Designing a minibinder for a DUF659 domain-containing protein

Our target was a DUF659 domain-containing protein from the Agaricomycetes, a class of fungi. The sequence, which may be just one domain of the protein, was this: MPGSKQLSGRILNEEAEKVIEGMKPKVNNRFVTGQCDGWKNIVKSSIITSTINVEHIPYLLNTCNISDKPKMAKNLLEIVLGEIKYATEVLKVKIVAWCTDVGGDSAKMRWLLVQKFPHLIVVDCWAHQVNLISKY

The binder was a 90-residue minibinder, and it started from this sequence: DLASLSYSATFDGRSTVTVEILRRGRVLAREEFRLARSRHSTSASLLRVGDSTFDLAAQRVGDVVTVAIINAERAFIVRFDGDTVTVTAR

Modelled complex:
Amino acid sequence: MPGSKQLSGRILNEEAEKVIEGMKPKVNNRFVTGQCDGWKNIVKSSIITSTINVEHIPYLLNTCNISDKPKMAKNLLEIVLGEIKYATEVLKVKIVAWCTDVGGDSAKMRWLLVQKFPHLIVVDCWAHQVNLISKY
Amino acid sequence: DLASLSYSATFDGRSTVTVEILRRGRVLAREEFRLARSRHSTSASLLRVGDSTFDLAAQRVGDVVTVAIINAERAFIVRFDGDTVTVTAR
Repeated sequence: MPGSKQLSGRILNEEAEKVIEGMKPKVNNRFVTGQCDGWKNIVKSSIITSTINVEHIPYLLNTCNISDKPKMAKNLLEIVLGEIKYATEVLKVKIVAWCTDVGGDSAKMRWLLVQKFPHLIVVDCWAHQVNLISKY
Repeated sequence: DLASLSYSATFDGRSTVTVEILRRGRVLAREEFRLARSRHSTSASLLRVGDSTFDLAAQRVGDVVTVAIINAERAFIVRFDGDTVTVTAR
């Protein structure tokens, strides 16, 4: 299977459209959480992966390489805003919360994000979730 | 199953938000968040009620506190802004 990286061209664009069209009825008008997560691949490239979660089913939105950009709040914010805009405008989801900690200046980026979307809950990590499970 | 659940969120006016999931007035699950008074503080957690899992997310921006309880079919969102409390339930 080819990777999800879009290299351009008619066939790749048509396959991306099919994936999007298949995703829309599953997520349209649903309340979702989203996330952008940063990591490094085997060759130490800095990668940001974005997903939304609907009914605890993750849907991959994007994977982008940011190795050639400083992880300053401005640059990180631009990426996250693009993903939120795509989810809202193309997938028509209702975003309740967005988790983002992609390293670098992420705390400042989260502050700028909440200033732009005052009704969005912006958190730094779902992995920090305290396991406060009822023992009974 | 989910249709029989009720949700409650309270903010003590200082730092603590309490979230409860109830059925017929009985608390089935409870979670507390401590949100520091700062430019932006956040907290996230999970609650389990039987086989259902709820995502919990809370944030504080200055004196405004927002908390959400999210499951696949429902979102319960409460915003505490001074004397104003706004509730959205879906």

Let's picture the site on the target in three parts. One held the hydrophobic F31 and V96, along with the polar loop residues R30, E55 and H56. Another was a strand, I121 through V123, offering nonpolar side chains and backbone groups for hydrogen bonding. The third was a helix carrying R110, W111 and V114. The starting binder met this surface with its fourth through eighth strands and nearby loops.

Every structure here was computed, and every effect on binding was estimated from those models rather than measured. Each variant was ranked against the best design up to that point, which we'll call the reference.

Trial 1 was A44L, and it was predicted to diminish binding severely. On the binder's fourth strand, A44 had only grazed target Q129. With leucine there, the binder could not be placed reliably, so there were no new contacts to interpret. Perhaps the position lacked room for a larger, branched side chain. The starting design remained the reference.

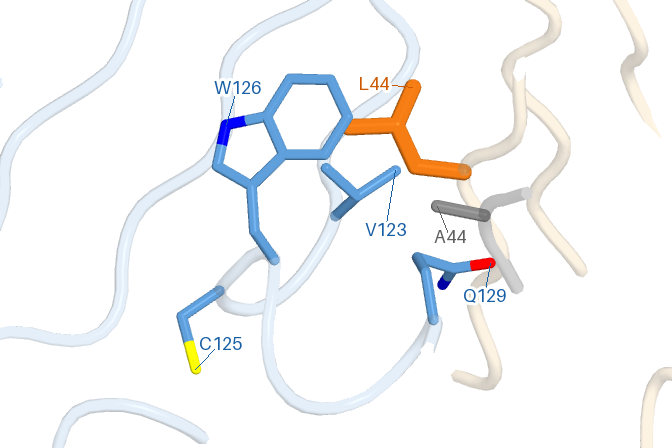
Binder substitution A44L is shown with target V123, C125, W126 and Q129, with the old side chain gray, the new one orange and the target residues blue. Each close-up shows one of several predicted models, with close polar atoms joined by dashes; the discussion ignores those that don't recur across predictions.

In trial 2, S52R+V61I was predicted to boost binding greatly. Both positions lay on the binder's fifth strand. S52 had made no lasting contact, whereas the long, positively charged R52 formed a salt bridge with target E55. I61 rested against target W111 and V114, just as valine had. Elsewhere, binder N71 and A72 gained contacts with target E55 and binder I70 reached target F31, while binder H40 left target R110. The salt bridge was an attractive explanation, but neither substitution was tried alone. The pair became part of the reference.

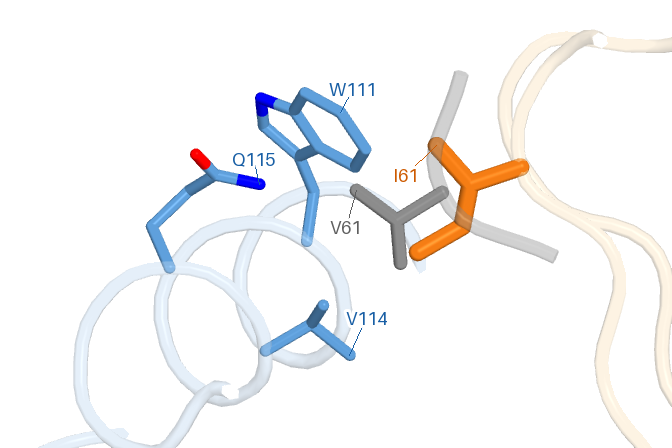
Binder substitution V61I is shown with target W111, V114 and Q115.

Trial 3, L46Y, brought a predicted boost in binding. Leucine at this fourth-strand position had no consistent partner, but tyrosine lay against target H56. Binder D55 also gained a hydrogen bond to the backbone of that histidine, amid some reshuffling of the packing elsewhere. Aromatic rings pair well with histidine, so tyrosine's flat face and longer reach probably helped. Y46 was carried forward.

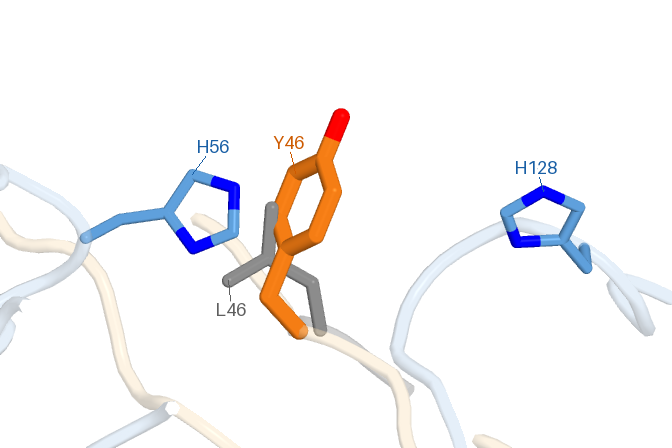
Binder substitution L46Y is shown with target H56 and H128.

Trial 4 made Q59A, which left predicted binding about the same. From the fifth strand, binder Q59 had hydrogen-bonded to the backbone of target L120 and V122 and leaned on I121. Alanine merely brushed target I121 and V122. Why was there so little cost? Possibly those hydrogen bonds gained little over the ones the same groups could make with water. The reference kept Q59.

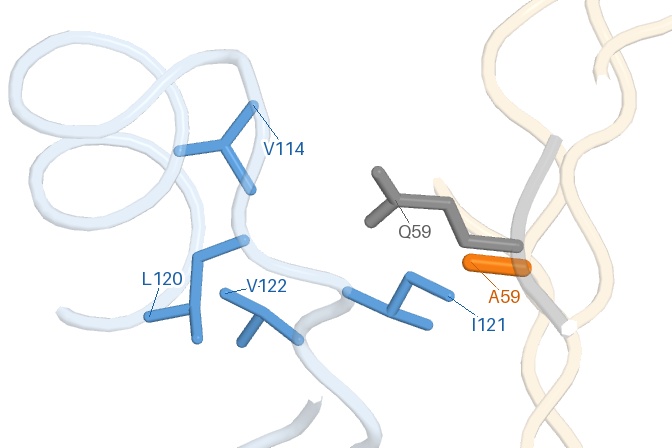
Binder substitution Q59A is shown with target V114, L120, I121 and V122.

With T42G, in trial 5, the prediction was a boost in binding. Binder T42, on the fourth strand, had sat against target V123 and hydrogen-bonded to both the backbone and side chain of D124. Glycine only skimmed that stretch, but among other shifts, binder H40 regained contact with target V114 and binder D55 settled against target H56. Removing the side chain may have let its neighbors fit better. G42 joined the reference.

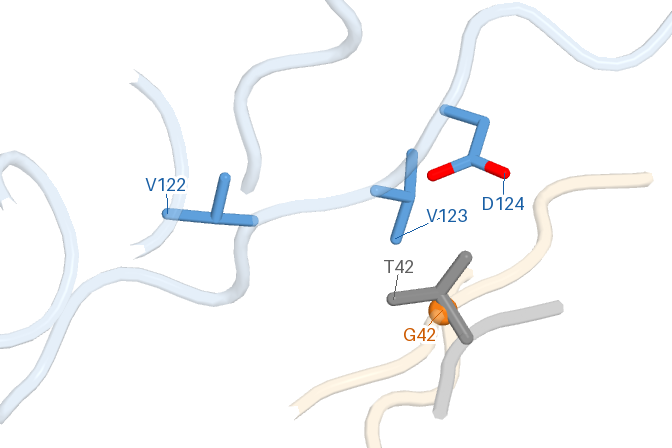
Binder substitution T42G is shown with target V122, V123 and D124.

Trial 6, A72R, made no real difference to predicted binding. In its loop, binder A72 had touched target R30 and E55 and used its backbone to hydrogen-bond with target F31 and E55. Arginine preserved all of this and added a salt bridge to E55, but it also brought positive charge near R30. Attraction and repulsion may have cancelled, and A72 stayed.

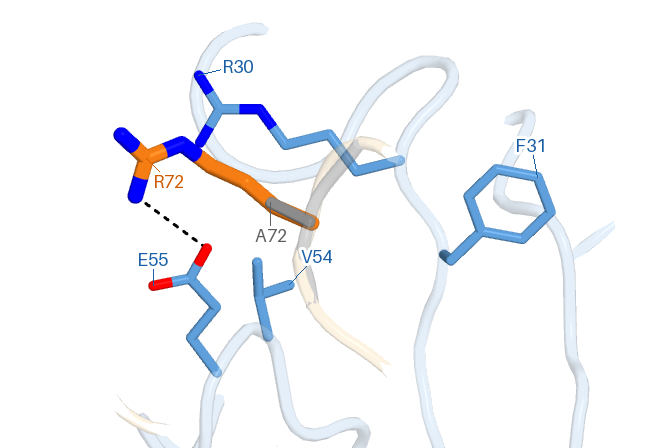
Binder substitution A72R is shown with target R30, F31, V54 and E55.

In trial 7, S43R left predicted binding essentially unchanged. At this fourth-strand position, serine and arginine alike made only glancing contact with target V123. The longer side chain found no new partner and was not kept.

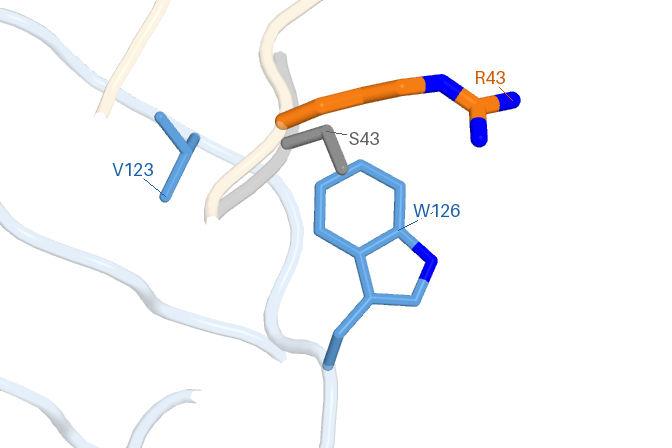
Binder substitution S43R is shown with target V123 and W126.

Trial 8, G42L+R74W, was predicted to diminish binding sharply. Binder L42 pressed against target V123 and D124, which glycine had hardly reached, and binder H40 lost its hydrogen bond to the backbone of target V122. On the seventh strand, W74 grazed target F31 much as arginine had. Bulk at position 42 seemed the likelier cause, though the pairing left that unproven. Despite some added packing elsewhere, both substitutions were dropped.

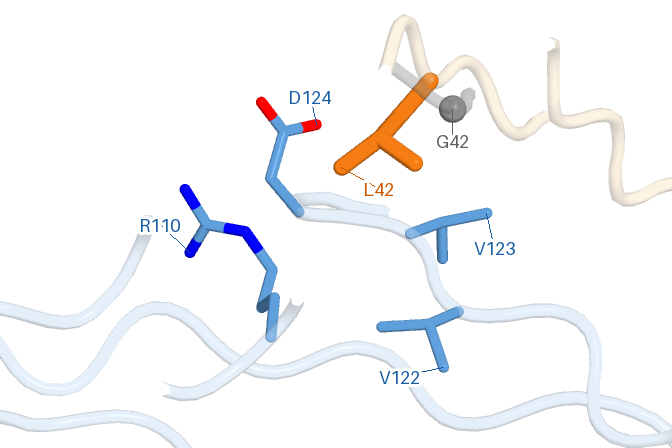
Binder substitution G42L is shown with target R110, V122, V123 and D124.

Trial 9 introduced R90I, and predicted binding held steady. This residue, at the end of the binder's eighth strand, lay against target F31 as either arginine or isoleucine. That suggested the ring needed some hydrocarbon beside it, with charge mattering little. The reference retained R90.

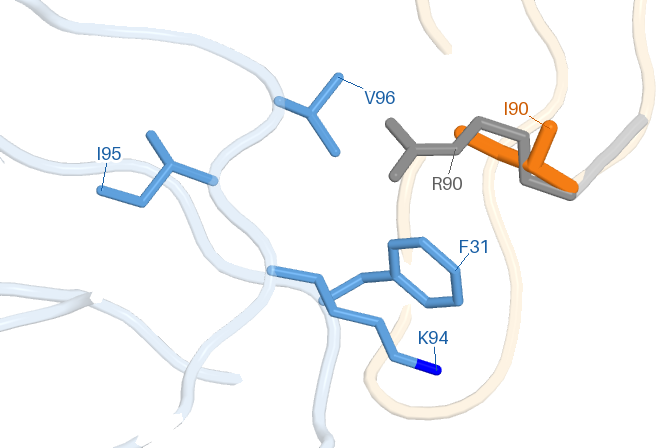
Binder substitution R90I is shown with target F31, K94, I95 and V96.

For R39T+S43R, trial 10, the predicted effect on binding was negligible. In a binder loop, T39 maintained arginine's contact with target W111. This time binder R43 formed a salt bridge with target D124. That bridge had been absent in trial 7, so it may have been a marginal one. Neither substitution went forward.

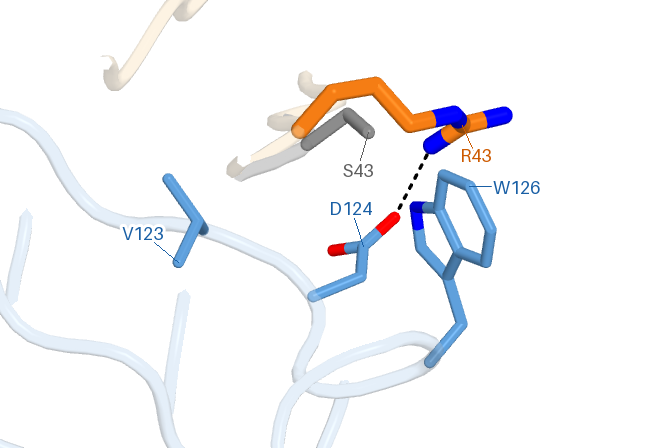
Binder substitution S43R is shown with target V123, D124 and W126.

Trial 11 was E31L+E73M, and predicted binding was greatly diminished. Binder E31, on the third strand, had no regular contact with the target, while binder E73 had sat in a loop near the similarly charged target E55. You might expect removing that repulsion to help, but the variant gave no trustworthy model of the complex. The contacts could not explain the loss or assign it to either substitution, and the reference stood.

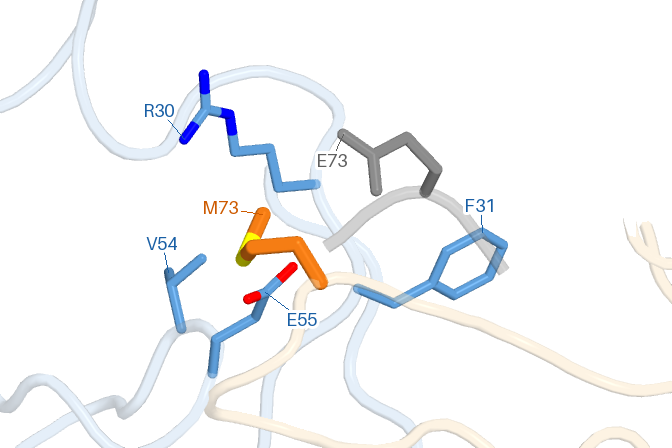
Binder substitution E73M is shown with target R30, F31, V54 and E55, with the variant overlaid on the earlier design's pose.

Trial 12, L28Y, was predicted to neither boost nor diminish binding. Neither side chain engaged the target consistently from the third strand. A hydrogen bond appeared between the backbones of binder A44 and target C125, with no evident benefit, and L28 remained.

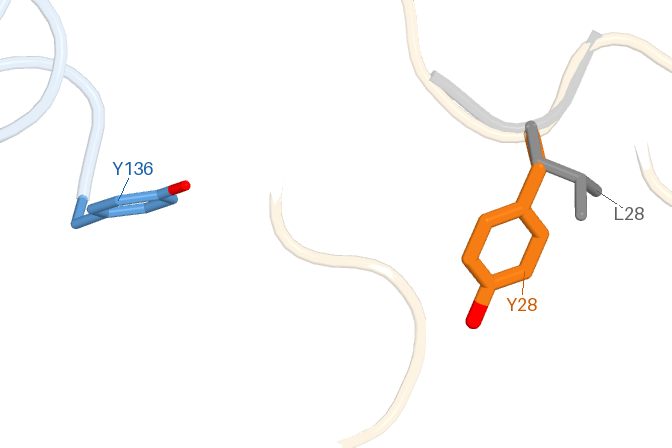
Binder substitution L28Y is shown with target Y136.

In trial 13, G42W+E73H was predicted to diminish binding by a wide margin. For all its size, binder W42 scarcely met target V123, and binder H40 lost its hold on target V114 and V122, hydrogen bond included. Binder H73 traded the repulsion with target E55 for a faint contact with target F31. As in trial 8, a large residue at position 42 may have unseated the neighboring loop, although a contribution from E73H could not be excluded. The pair was set aside.

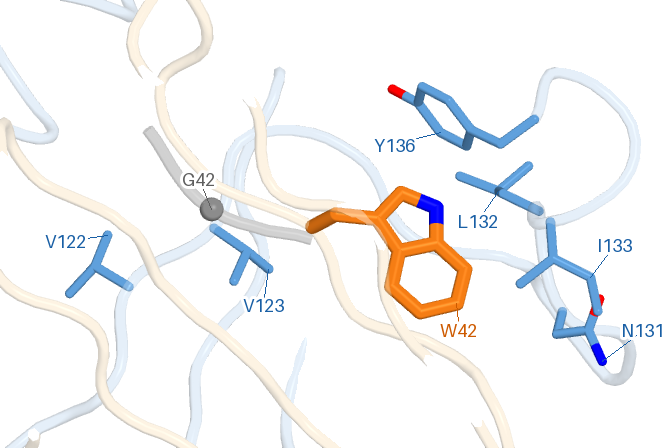
Binder substitution G42W is shown with target V122, V123, N131, L132, I133 and Y136.

Trial 14, A58V+R90Q, came out level with the reference in predicted binding. On the fifth strand, valine, like alanine, only brushed target I121 and V123, and binder Q90 kept the contact with target F31. Binder A44 gained contacts along target C125 through A127, including backbone hydrogen bonds, to no apparent advantage. The reference was unchanged.

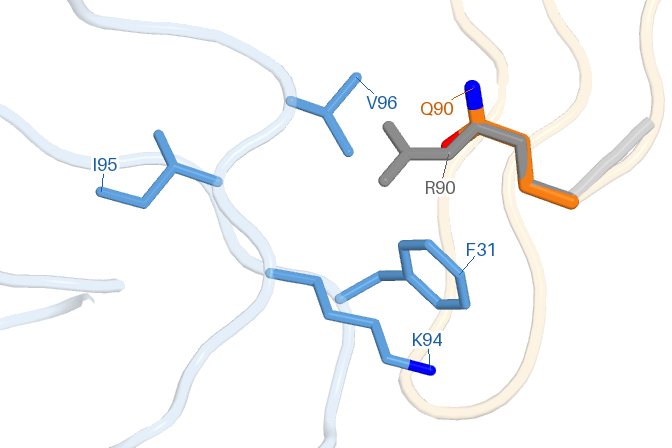
Binder substitution R90Q is shown with target F31, K94, I95 and V96.

With H40M+Y46H, in trial 15, predicted binding stayed much the same. Binder M40 lacked histidine's hydrogen bond to the target V122 backbone, but still covered target W111, V114 and V122 and added R110. Binder H46 kept a ring against target H56 and hydrogen-bonded to it. Preserved packing may have been enough at both positions, so the lost H40 hydrogen bond alone probably did not explain trials 8 and 13. The reference kept H40 and Y46.

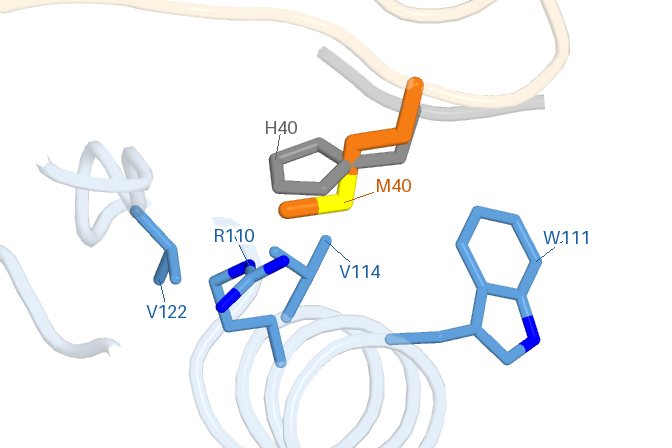
Binder substitution H40M is shown with target R110, W111, V114 and V122.

Trial 16, E73D, had no appreciable effect on predicted binding. The shorter acid escaped the repulsion from target E55 and formed a salt bridge with target R30. That looked favorable, so the contacts did not account for the flat result. E73 stayed.

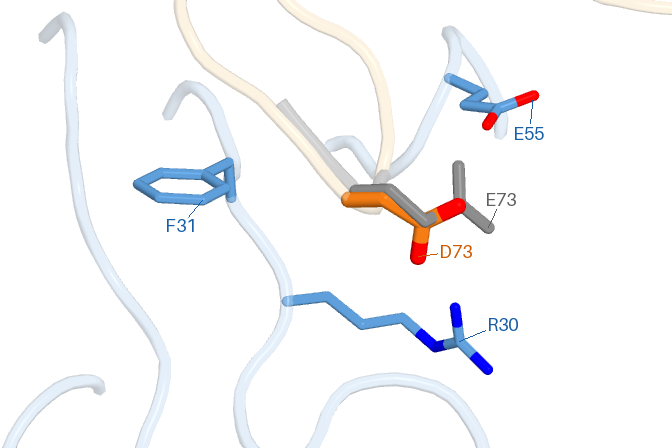
Binder substitution E73D is shown with target R30, F31 and E55.

In trial 17, F33M left predicted binding about where it was. Neither phenylalanine nor methionine made a sustained contact with the target from this third-strand position, and the substitution was not adopted.

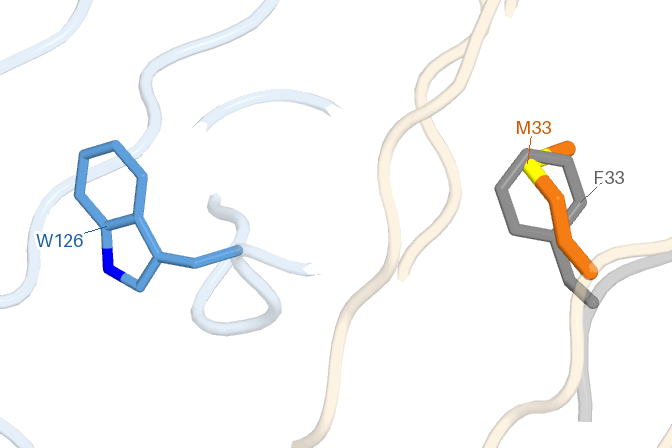
Binder substitution F33M is shown with target W126.

The best design overall was therefore the reference from trial 5, carrying T42G+L46Y+S52R+V61I. Together these substitutions were predicted to boost binding greatly over the start, and the interface was modelled with confidence. Its sequence was this: DLASLSYSATFDGRSTVTVEILRRGRVLAREEFRLARSRHSGSASYLRVGDRTFDLAAQRIGDVVTVAIINAERAFIVRFDGDTVTVTAR

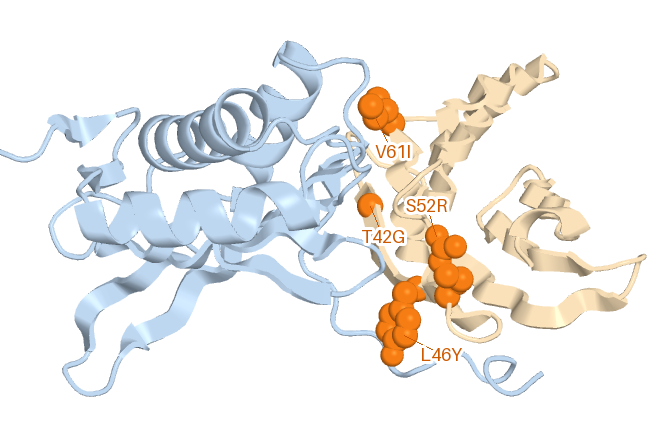
The whole final complex is shown with the target pale blue, the binder pale orange and the side chains that differ from the start as orange spheres.

So what did this target want from a binder? At target E55 and H56, the predictions favored complementary partners: a ring at binder position 46, an arginine at 52, and support from binder T53, D55, N71 and the backbone of A72. The arginine's benefit was seen only together with isoleucine at 61. On the hydrophobic surfaces, the favored design supplied steady packing, with binder R39, H40 and I61 on the target helix, binder Q59 and T66 on target I121, and binder I70, A75 and R90 around target F31. Positions 39, 40 and 90 accepted other side chains that maintained the packing, and position 59 tolerated alanine.

The predictions also favored leaving room on the binder's fourth strand, with glycine at 42 and alanine at 44. They argued against leucine at 44 and against E31L+E73M, and, on the evidence of paired substitutions, against bulk at 42. Extra salt bridges from binder positions 43, 72 and 73 brought no predicted gain, so a new contact was not by itself a sign of a better design.